The target is a methyltransferase small domain-containing protein from an Erysipelotrichaceae bacterium.

Target sequence: MAKTAIELKISGQILDMGCGYGLVGLLVKKCDPSVLIDGIDVNIKAVECANASAQRLELEANYTVKDAREDLGKQYDCILLNPPIRTGKETIFELYRNAYKHLNPQGSLIIVIRRQQGAASSFKELQTIFPLVSRIKLHKGYEIIQSNKD

Starting minibinder sequence: DEEEEFRREFLEFIEEELEFFAIIIRAFKKKNPEEFLEGFEKVLEAIFVAAGMAEDEDYFDKIIEAADKALKENQ

All structures and outcomes described here come from computation, and none has been measured in an experiment.

The first candidate, F10A/A46W, underperforms the starting binder in silico by a wide margin. Binder Ala10 still touches target Tyr21, but with much less surface than phenylalanine offers. Binder Trp46 keeps the contacts of the alanine with target Ser53, Arg56 and Leu57, while nearby Val49 of the binder loses target Arg56. Either the missing ring or the added bulk could be responsible. The starting design remains the reference, the best design so far and the one on which new substitutions are made.

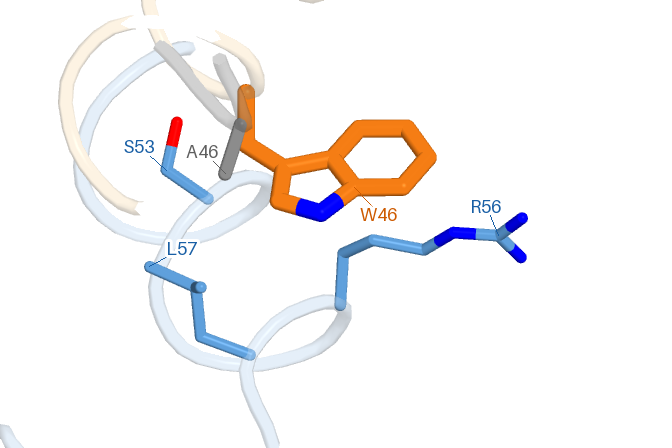
A46W beside target Ser53, Arg56 and Leu57, with the old side chain in gray, the new one in orange and target residues in blue. Only one of the repeated predictions is pictured each time, with dashes for its possible hydrogen bonds; a bond that most other predictions lack is treated as absent in the text.

A22S/V43Y is predicted to destabilize the complex severely. Binder Ala22 only grazes target Leu138, whereas Val43, in the binder's second helix, rests against target Leu26 and Leu57. The candidate cannot be placed on the target with confidence, so its new contacts are unknown. Tyrosine may be too large for the valine's space, though the serine cannot be ruled out.

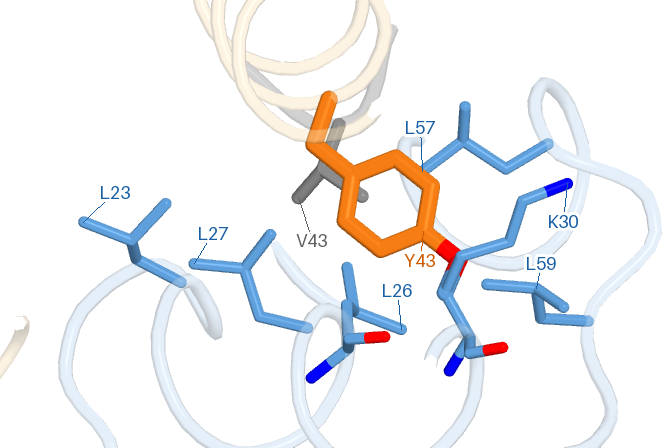
V43Y with target Leu23, Leu26, Leu27, Lys30, Leu57 and Leu59.

G39E/I47V outperforms the reference in silico. Where glycine hardly reached the target, binder Glu39 forms a salt bridge with target Lys30. Binder Val47 gives up the isoleucine's contact with target Tyr21 but keeps Leu23, which binder Leu44 now meets too. The charge pair and a closer fit of the second helix are both plausible contributors. Both substitutions are carried forward.

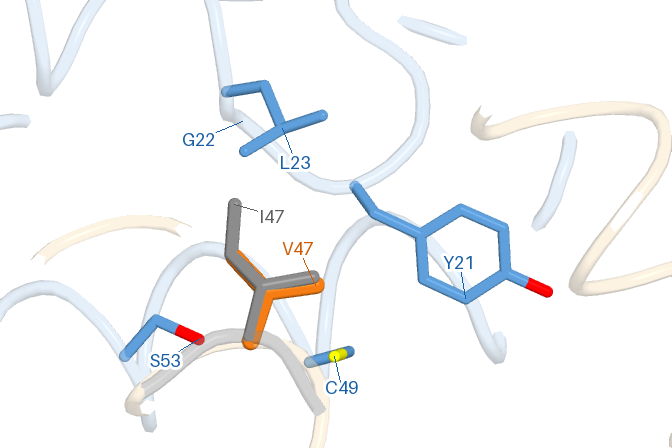
I47V with target Tyr21, Gly22, Leu23, Cys49 and Ser53.

With I23M/E57K, predicted stability is essentially unchanged. Binder Ile23, in the first helix, lies on target strand residues Ile110, Val112 and Ile144. Methionine keeps these and extends to target Ile10 and Leu80, but binder Phe20 loses Leu80, so the extra reach may be only an exchange. Binder position 57 has no lasting target contact with either charge. The reference stays.

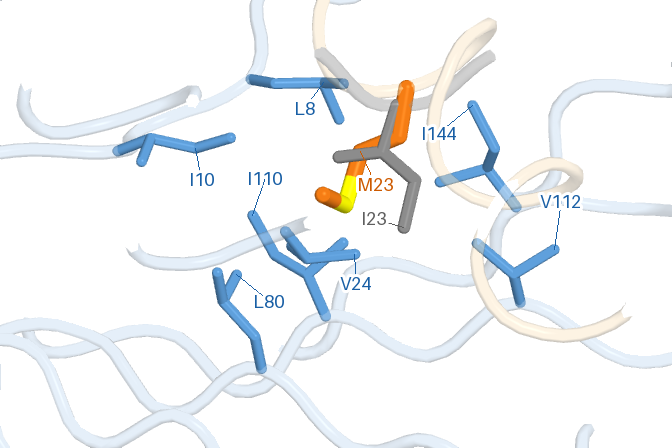
I23M among target Leu8, Ile10, Val24, Leu80, Ile110, Val112 and Ile144.

F13T/A50S is predicted to stabilize the complex. Binder Thr13 contacts target Tyr21 as the phenylalanine did. Binder Ser50 preserves the alanine's packing on target Cys49 and adds hydrogen bonds to the side chain and backbone of Ser53, so a small hydroxyl seems to suit this spot. Binder Glu9 and Glu17 also gain hydrogen bonds, to target Asn43 and the Gly22 backbone respectively. The pair enters the reference, with neither substitution tested alone.

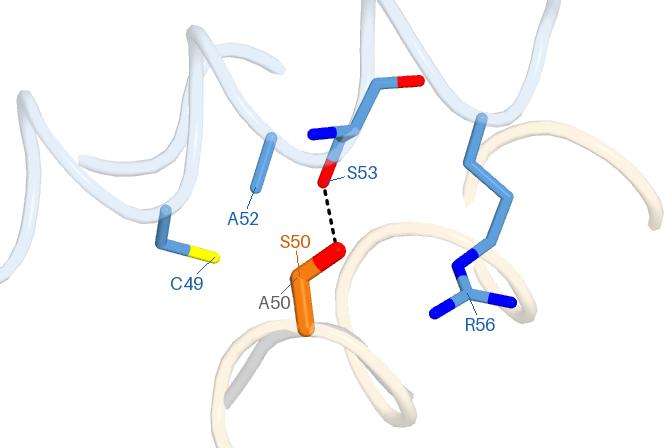
A50S with target Cys49, Ala52, Ser53 and Arg56.

E5K/F28R performs on a par with the reference in silico. Binder position 5 stays clear of the target. Phe28, in a binder loop, covers target Ile10, Val28, Cys31 and Asp32, while arginine only brushes Cys31. Binder Val43 gains target Leu27 and Lys30, but the contacts do not really explain why losing the ring costs so little. Neither substitution is kept.

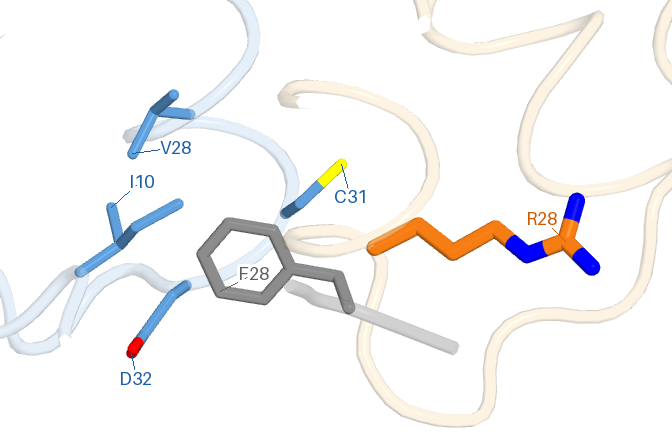
F28R with target Ile10, Val28, Cys31 and Asp32.

The candidate E17H/I23F underperforms in silico. Binder Glu17 accepts hydrogen bonds from the backbone of target Tyr21, Gly22 and Leu23, a natural role for a carboxylate. Histidine makes none of them and lies against target Val24 and Asn82 instead. Binder Phe23 keeps target Ile144 but loses Ile110 and Val112, and binder Glu19 loses its hydrogen bonds to target Asn82 and Tyr142. Either substitution could be unsettling the first helix.

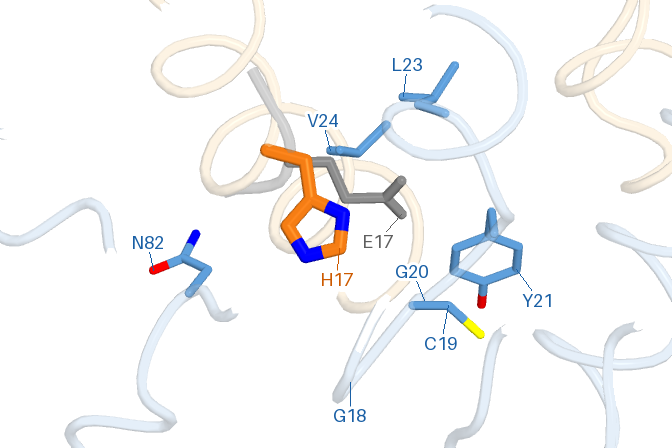
E17H with target Gly20, Tyr21, Leu23, Val24 and Asn82.

F10I/S50N is predicted to destabilize the complex. Binder Ile10 maintains contact with target Tyr21, but binder Phe6 loses it. Binder Asn50 still hydrogen bonds to target Ser53, though no longer to its backbone, and its packing shifts from Cys49 to Ala52. A new salt bridge from binder Glu73 to target Lys140 apparently does not make up for these changes.

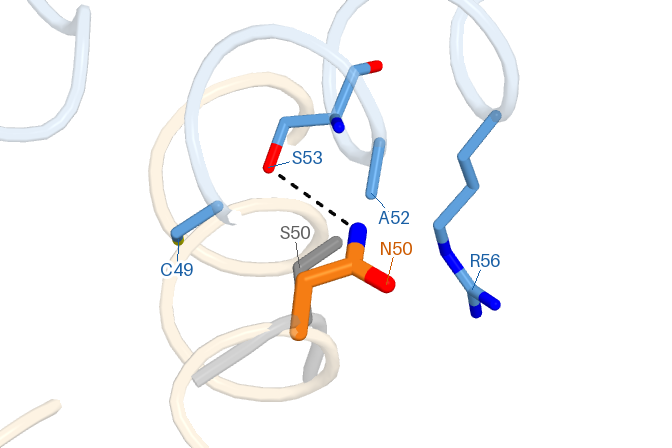
S50N with target Cys49, Ala52, Ser53 and Arg56.

For E19Y/A51I, the prediction is strong destabilization. Binder Tyr19 trades the glutamate's hydrogen bonds to target Asn82 and Tyr142 for packing along Leu138, His139, Lys140 and Tyr142. Binder Ile51 presses on target Tyr21 and Cys49, where alanine only grazed Cys49. Meanwhile, binder Glu16 loses its backbone hydrogen bond with target Asn82, and binder Glu17 its bond to the target Tyr21 backbone. The added bulk may displace these polar anchors.

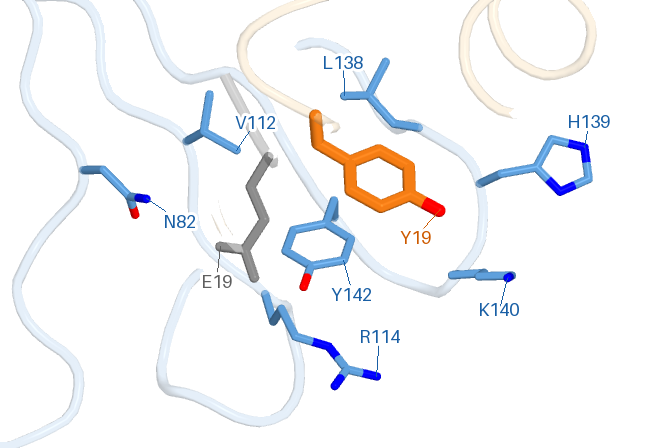
E19Y with target Asn82, Val112, Arg114, Leu138, His139, Lys140 and Tyr142.

E19I/E39D leaves the predicted stability about where it was. Binder Ile19 replaces the glutamate's hydrogen bonds with nonpolar contact on target Val112 and Tyr142. The shorter binder Asp39 touches target Lys30 without a salt bridge, while binder Glu12 gains one with target Arg86. The original polar contacts at positions 19 and 39 therefore look replaceable. The reference is retained.

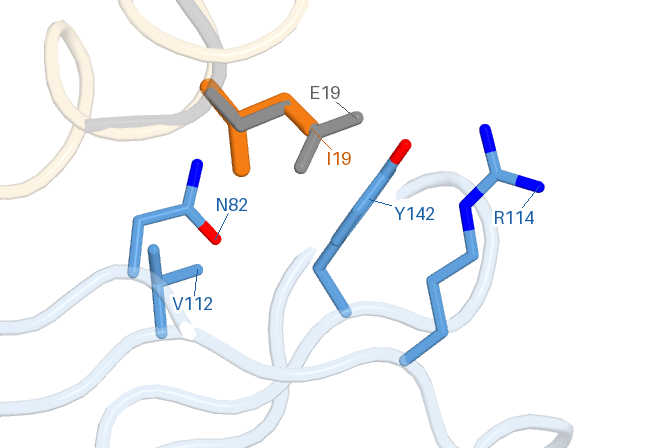
E19I with target Asn82, Val112, Arg114 and Tyr142.

In silico, A51V/E73K underperforms. Binder Val51 reaches target Tyr21 and Cys49, as isoleucine did, and binder Phe6 loses Tyr21 while binder Glu17 loses its hydrogen bond to the target Gly22 backbone. Binder position 73 only skims target His139 with either charge. Both branched replacements for Ala51 coincide with losses around target Tyr21, which suggests crowding, although the lysine may also contribute.

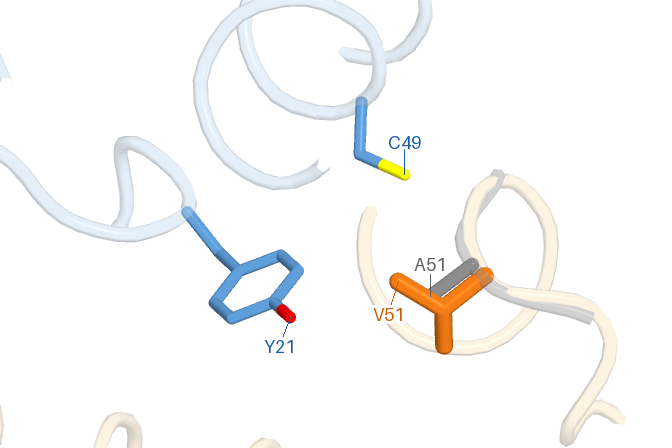
A51V with target Tyr21 and Cys49.

F10V/F40L falls far short of the reference in silico. Binder Val10 still meets target Tyr21, and binder Leu40 still meets target Leu27, but each offers less surface than the ring it replaces. Binder Glu17 loses target Gly20 and its hydrogen bond to the Tyr21 backbone. Alanine, isoleucine and valine at binder position 10 have each appeared in an underperforming pair, consistent with a preference for phenylalanine.

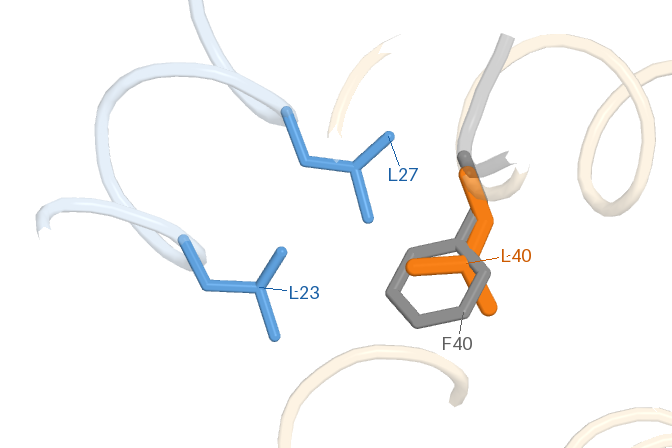
F40L with target Leu23 and Leu27.

F21L/K42E outperforms the reference in silico. Binder Leu21 has only slight contact with target Leu27, on which the phenylalanine rested. Binder Lys42 hardly touched target Lys30 and Leu57, whereas Glu42 packs against Leu57 and takes over the Lys30 salt bridge from binder Glu39. Replacing a like charge with an opposite one beside Lys30 is a plausible source of the gain, though the leucine's share is unknown. This candidate becomes the reference.

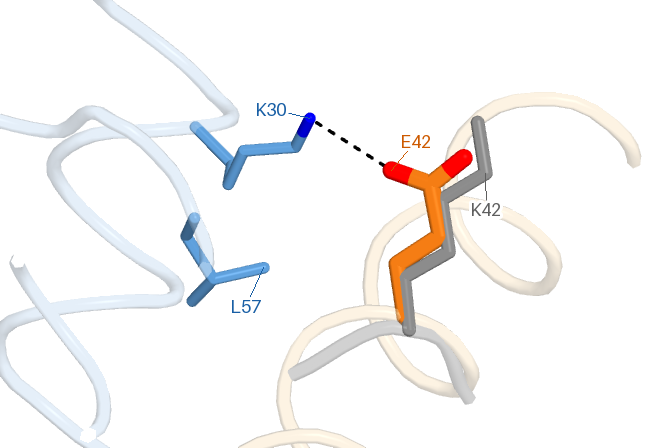
K42E with target Lys30 and Leu57.

I23F/P33Q is predicted to destabilize the complex. Binder Phe23 holds on to target Leu8 and Ile144 but again loses Ile110 and Val112, and binder Glu17 loses its hydrogen bond to the target Gly22 backbone. Binder position 33 is out of steady contact before and after, although removing a proline could affect the fold. Both Phe23 candidates suggest that a rigid ring fits this patch less well than isoleucine or flexible methionine.

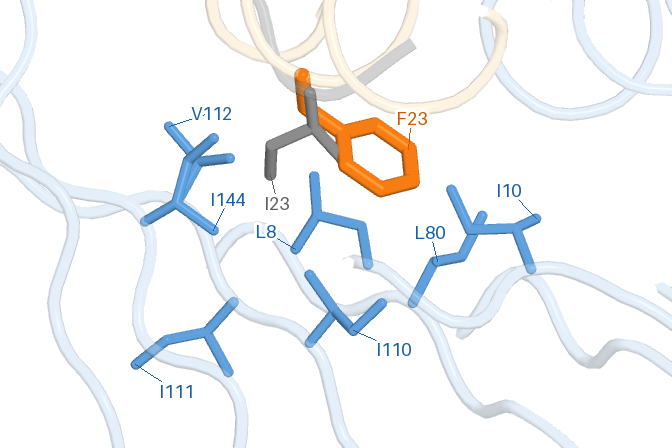
I23F among target Leu8, Ile10, Leu80, Ile110, Val112 and Ile144.

E9V/V47M underperforms in silico. Binder Glu9 has no steady contact in this reference, and valine only brushes target Tyr21 and Asn43. Binder Met47 packs against target Tyr21 and Leu23, more contact than the valine makes. However, binder Glu17 loses its packing on target Tyr21 and its bond to the Gly22 backbone, and binder Leu18 loses target Leu23. As with the earlier isoleucine, a larger residue at position 47 may compete for room beside this target loop.

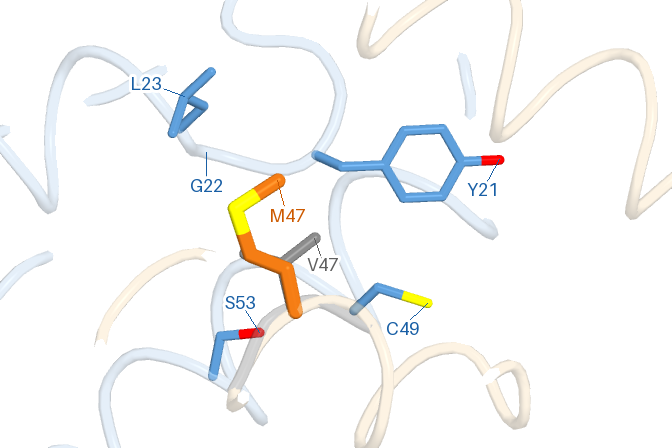
V47M with target Tyr21, Gly22, Leu23, Cys49 and Ser53.

The pair F6T/K69P is predicted to make the complex less stable. Binder Phe6 lies against target Tyr21 and Lys45, and threonine reaches neither. Binder Pro69 removes a like charge near target Lys140, but puts a helix-disrupting residue in the third helix. Lost aromatic packing, a strained helix or both could outweigh that relief.

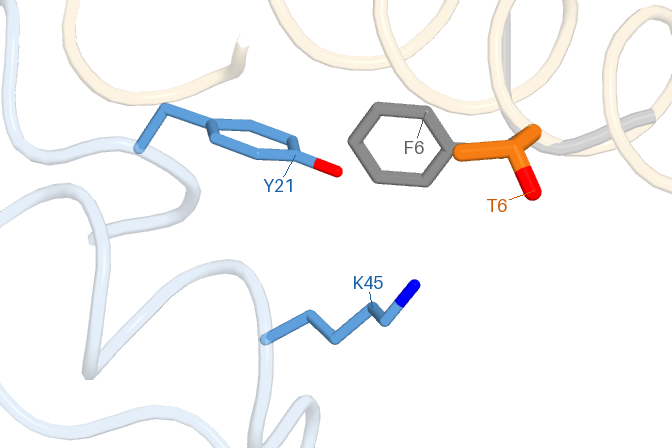
F6T with target Tyr21 and Lys45.

V43E/L44V underperforms by a large margin in silico. Binder Glu43 forms a salt bridge with target Lys30 and touches Leu27 and Leu57, but gives up the valine's packing on Leu23 and Leu26. Binder Val44 still contacts target Leu23. A carboxylate among leucines is probably costly even with a partner charge. Together with the tyrosine candidate, this suggests that position 43 needs a compact nonpolar side chain.

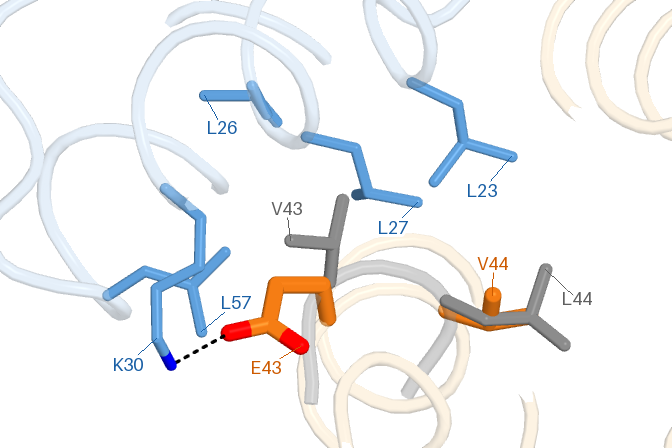
V43E/L44V with target Leu23, Leu26, Leu27, Lys30 and Leu57.

E39D/V49I makes no appreciable difference in silico. Binder Asp39 touches target Lys30 as the glutamate does, and binder Ile49 rests on target Arg56 as the valine does. Both conservative substitutions preserve their contacts, and neither is adopted.

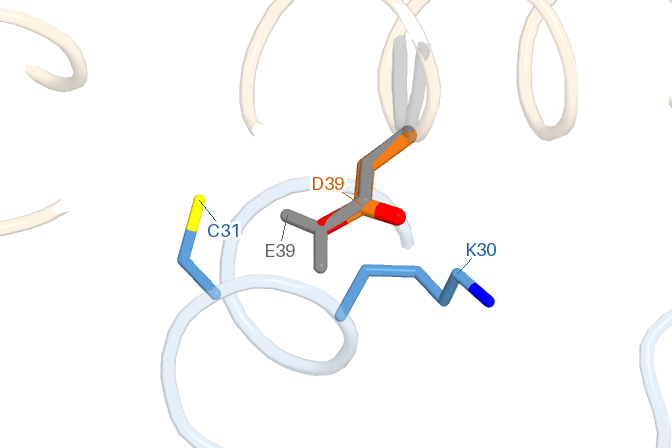
E39D with target Lys30 and Cys31.

F40Y/L44I is predicted to destabilize the complex substantially. Binder Tyr40 keeps target Leu27 but loses Leu23, and binder Ile44 scarcely reaches Leu23, on which the leucine packed. In the first helix, binder Ile23 and Ile24 lose target Ile110 and Val24, respectively. A hydroxyl at position 40 or a beta-branched side chain at 44 may fit this nonpolar region poorly. Every replacement at either position belongs to a pair that does much worse, though none is tested alone.

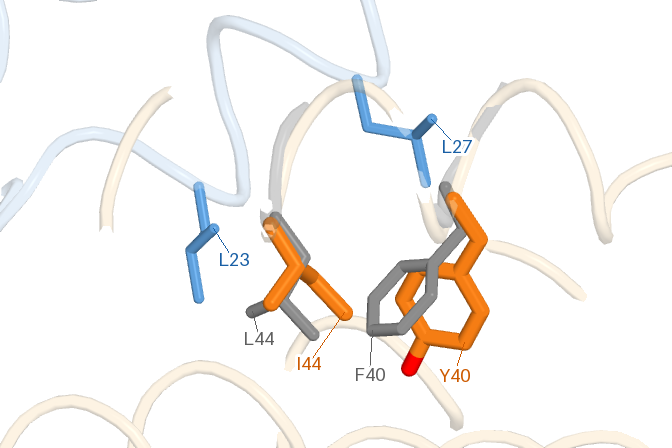
F40Y/L44I with target Leu23 and Leu27.

The best design overall is the reference carrying F13T/F21L/G39E/K42E/I47V/A50S. It far outperforms the starting design in silico, and its interface is predicted with confidence.

Final sequence: DEEEEFRREFLETIEEELEFLAIIIRAFKKKNPEEFLEEFEEVLEAVFVSAGMAEDEDYFDKIIEAADKALKENQ

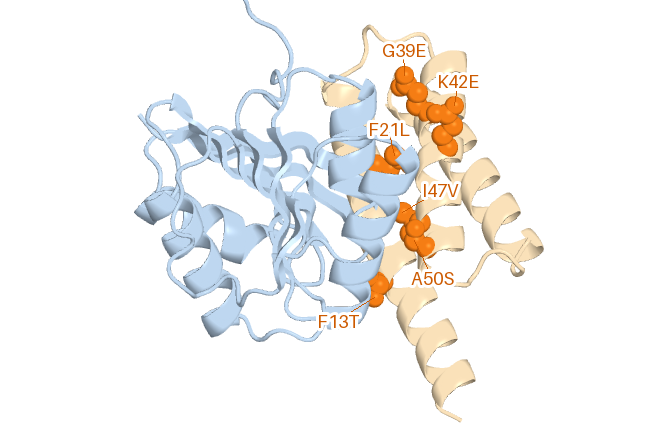
The whole final complex, with the target in pale blue, the binder in pale orange and the side chains that differ from the start as orange spheres.

Against this target, the predictions favor a closely fitted nonpolar center. In the binder's first helix, Phe20, Ile23 and Ile24 cover target Val24, Leu27, Leu80, Ile110, Val112 and Ile144, with an aliphatic side chain preferred at position 23. In the second, Phe40, Val43 and Leu44 cover target Leu23, Leu26, Leu27 and Leu57. Near target Tyr21, the favored pattern is phenylalanine at binder positions 6 and 10 and small residues at 13, 47 and 51.

The favored polar residues are binder Glu17 facing the backbone of target residues 21 to 23, Ser50 beside target Ser53, and acids at binder positions 39 and 42 near target Lys30. Binder positions 19, 28 and 49 appear more tolerant, accepting isoleucine, arginine and isoleucine, respectively.

The predictions argue against rings at binder positions 23 and 43, a charge at 43, replacing Phe40 or Leu44 even with close relatives, and added bulk at 46, 47 or 51, particularly where it coincides with losing the backbone hydrogen bonds of binder Glu17. Because all substitutions come in pairs, these preferences for single positions remain inferences.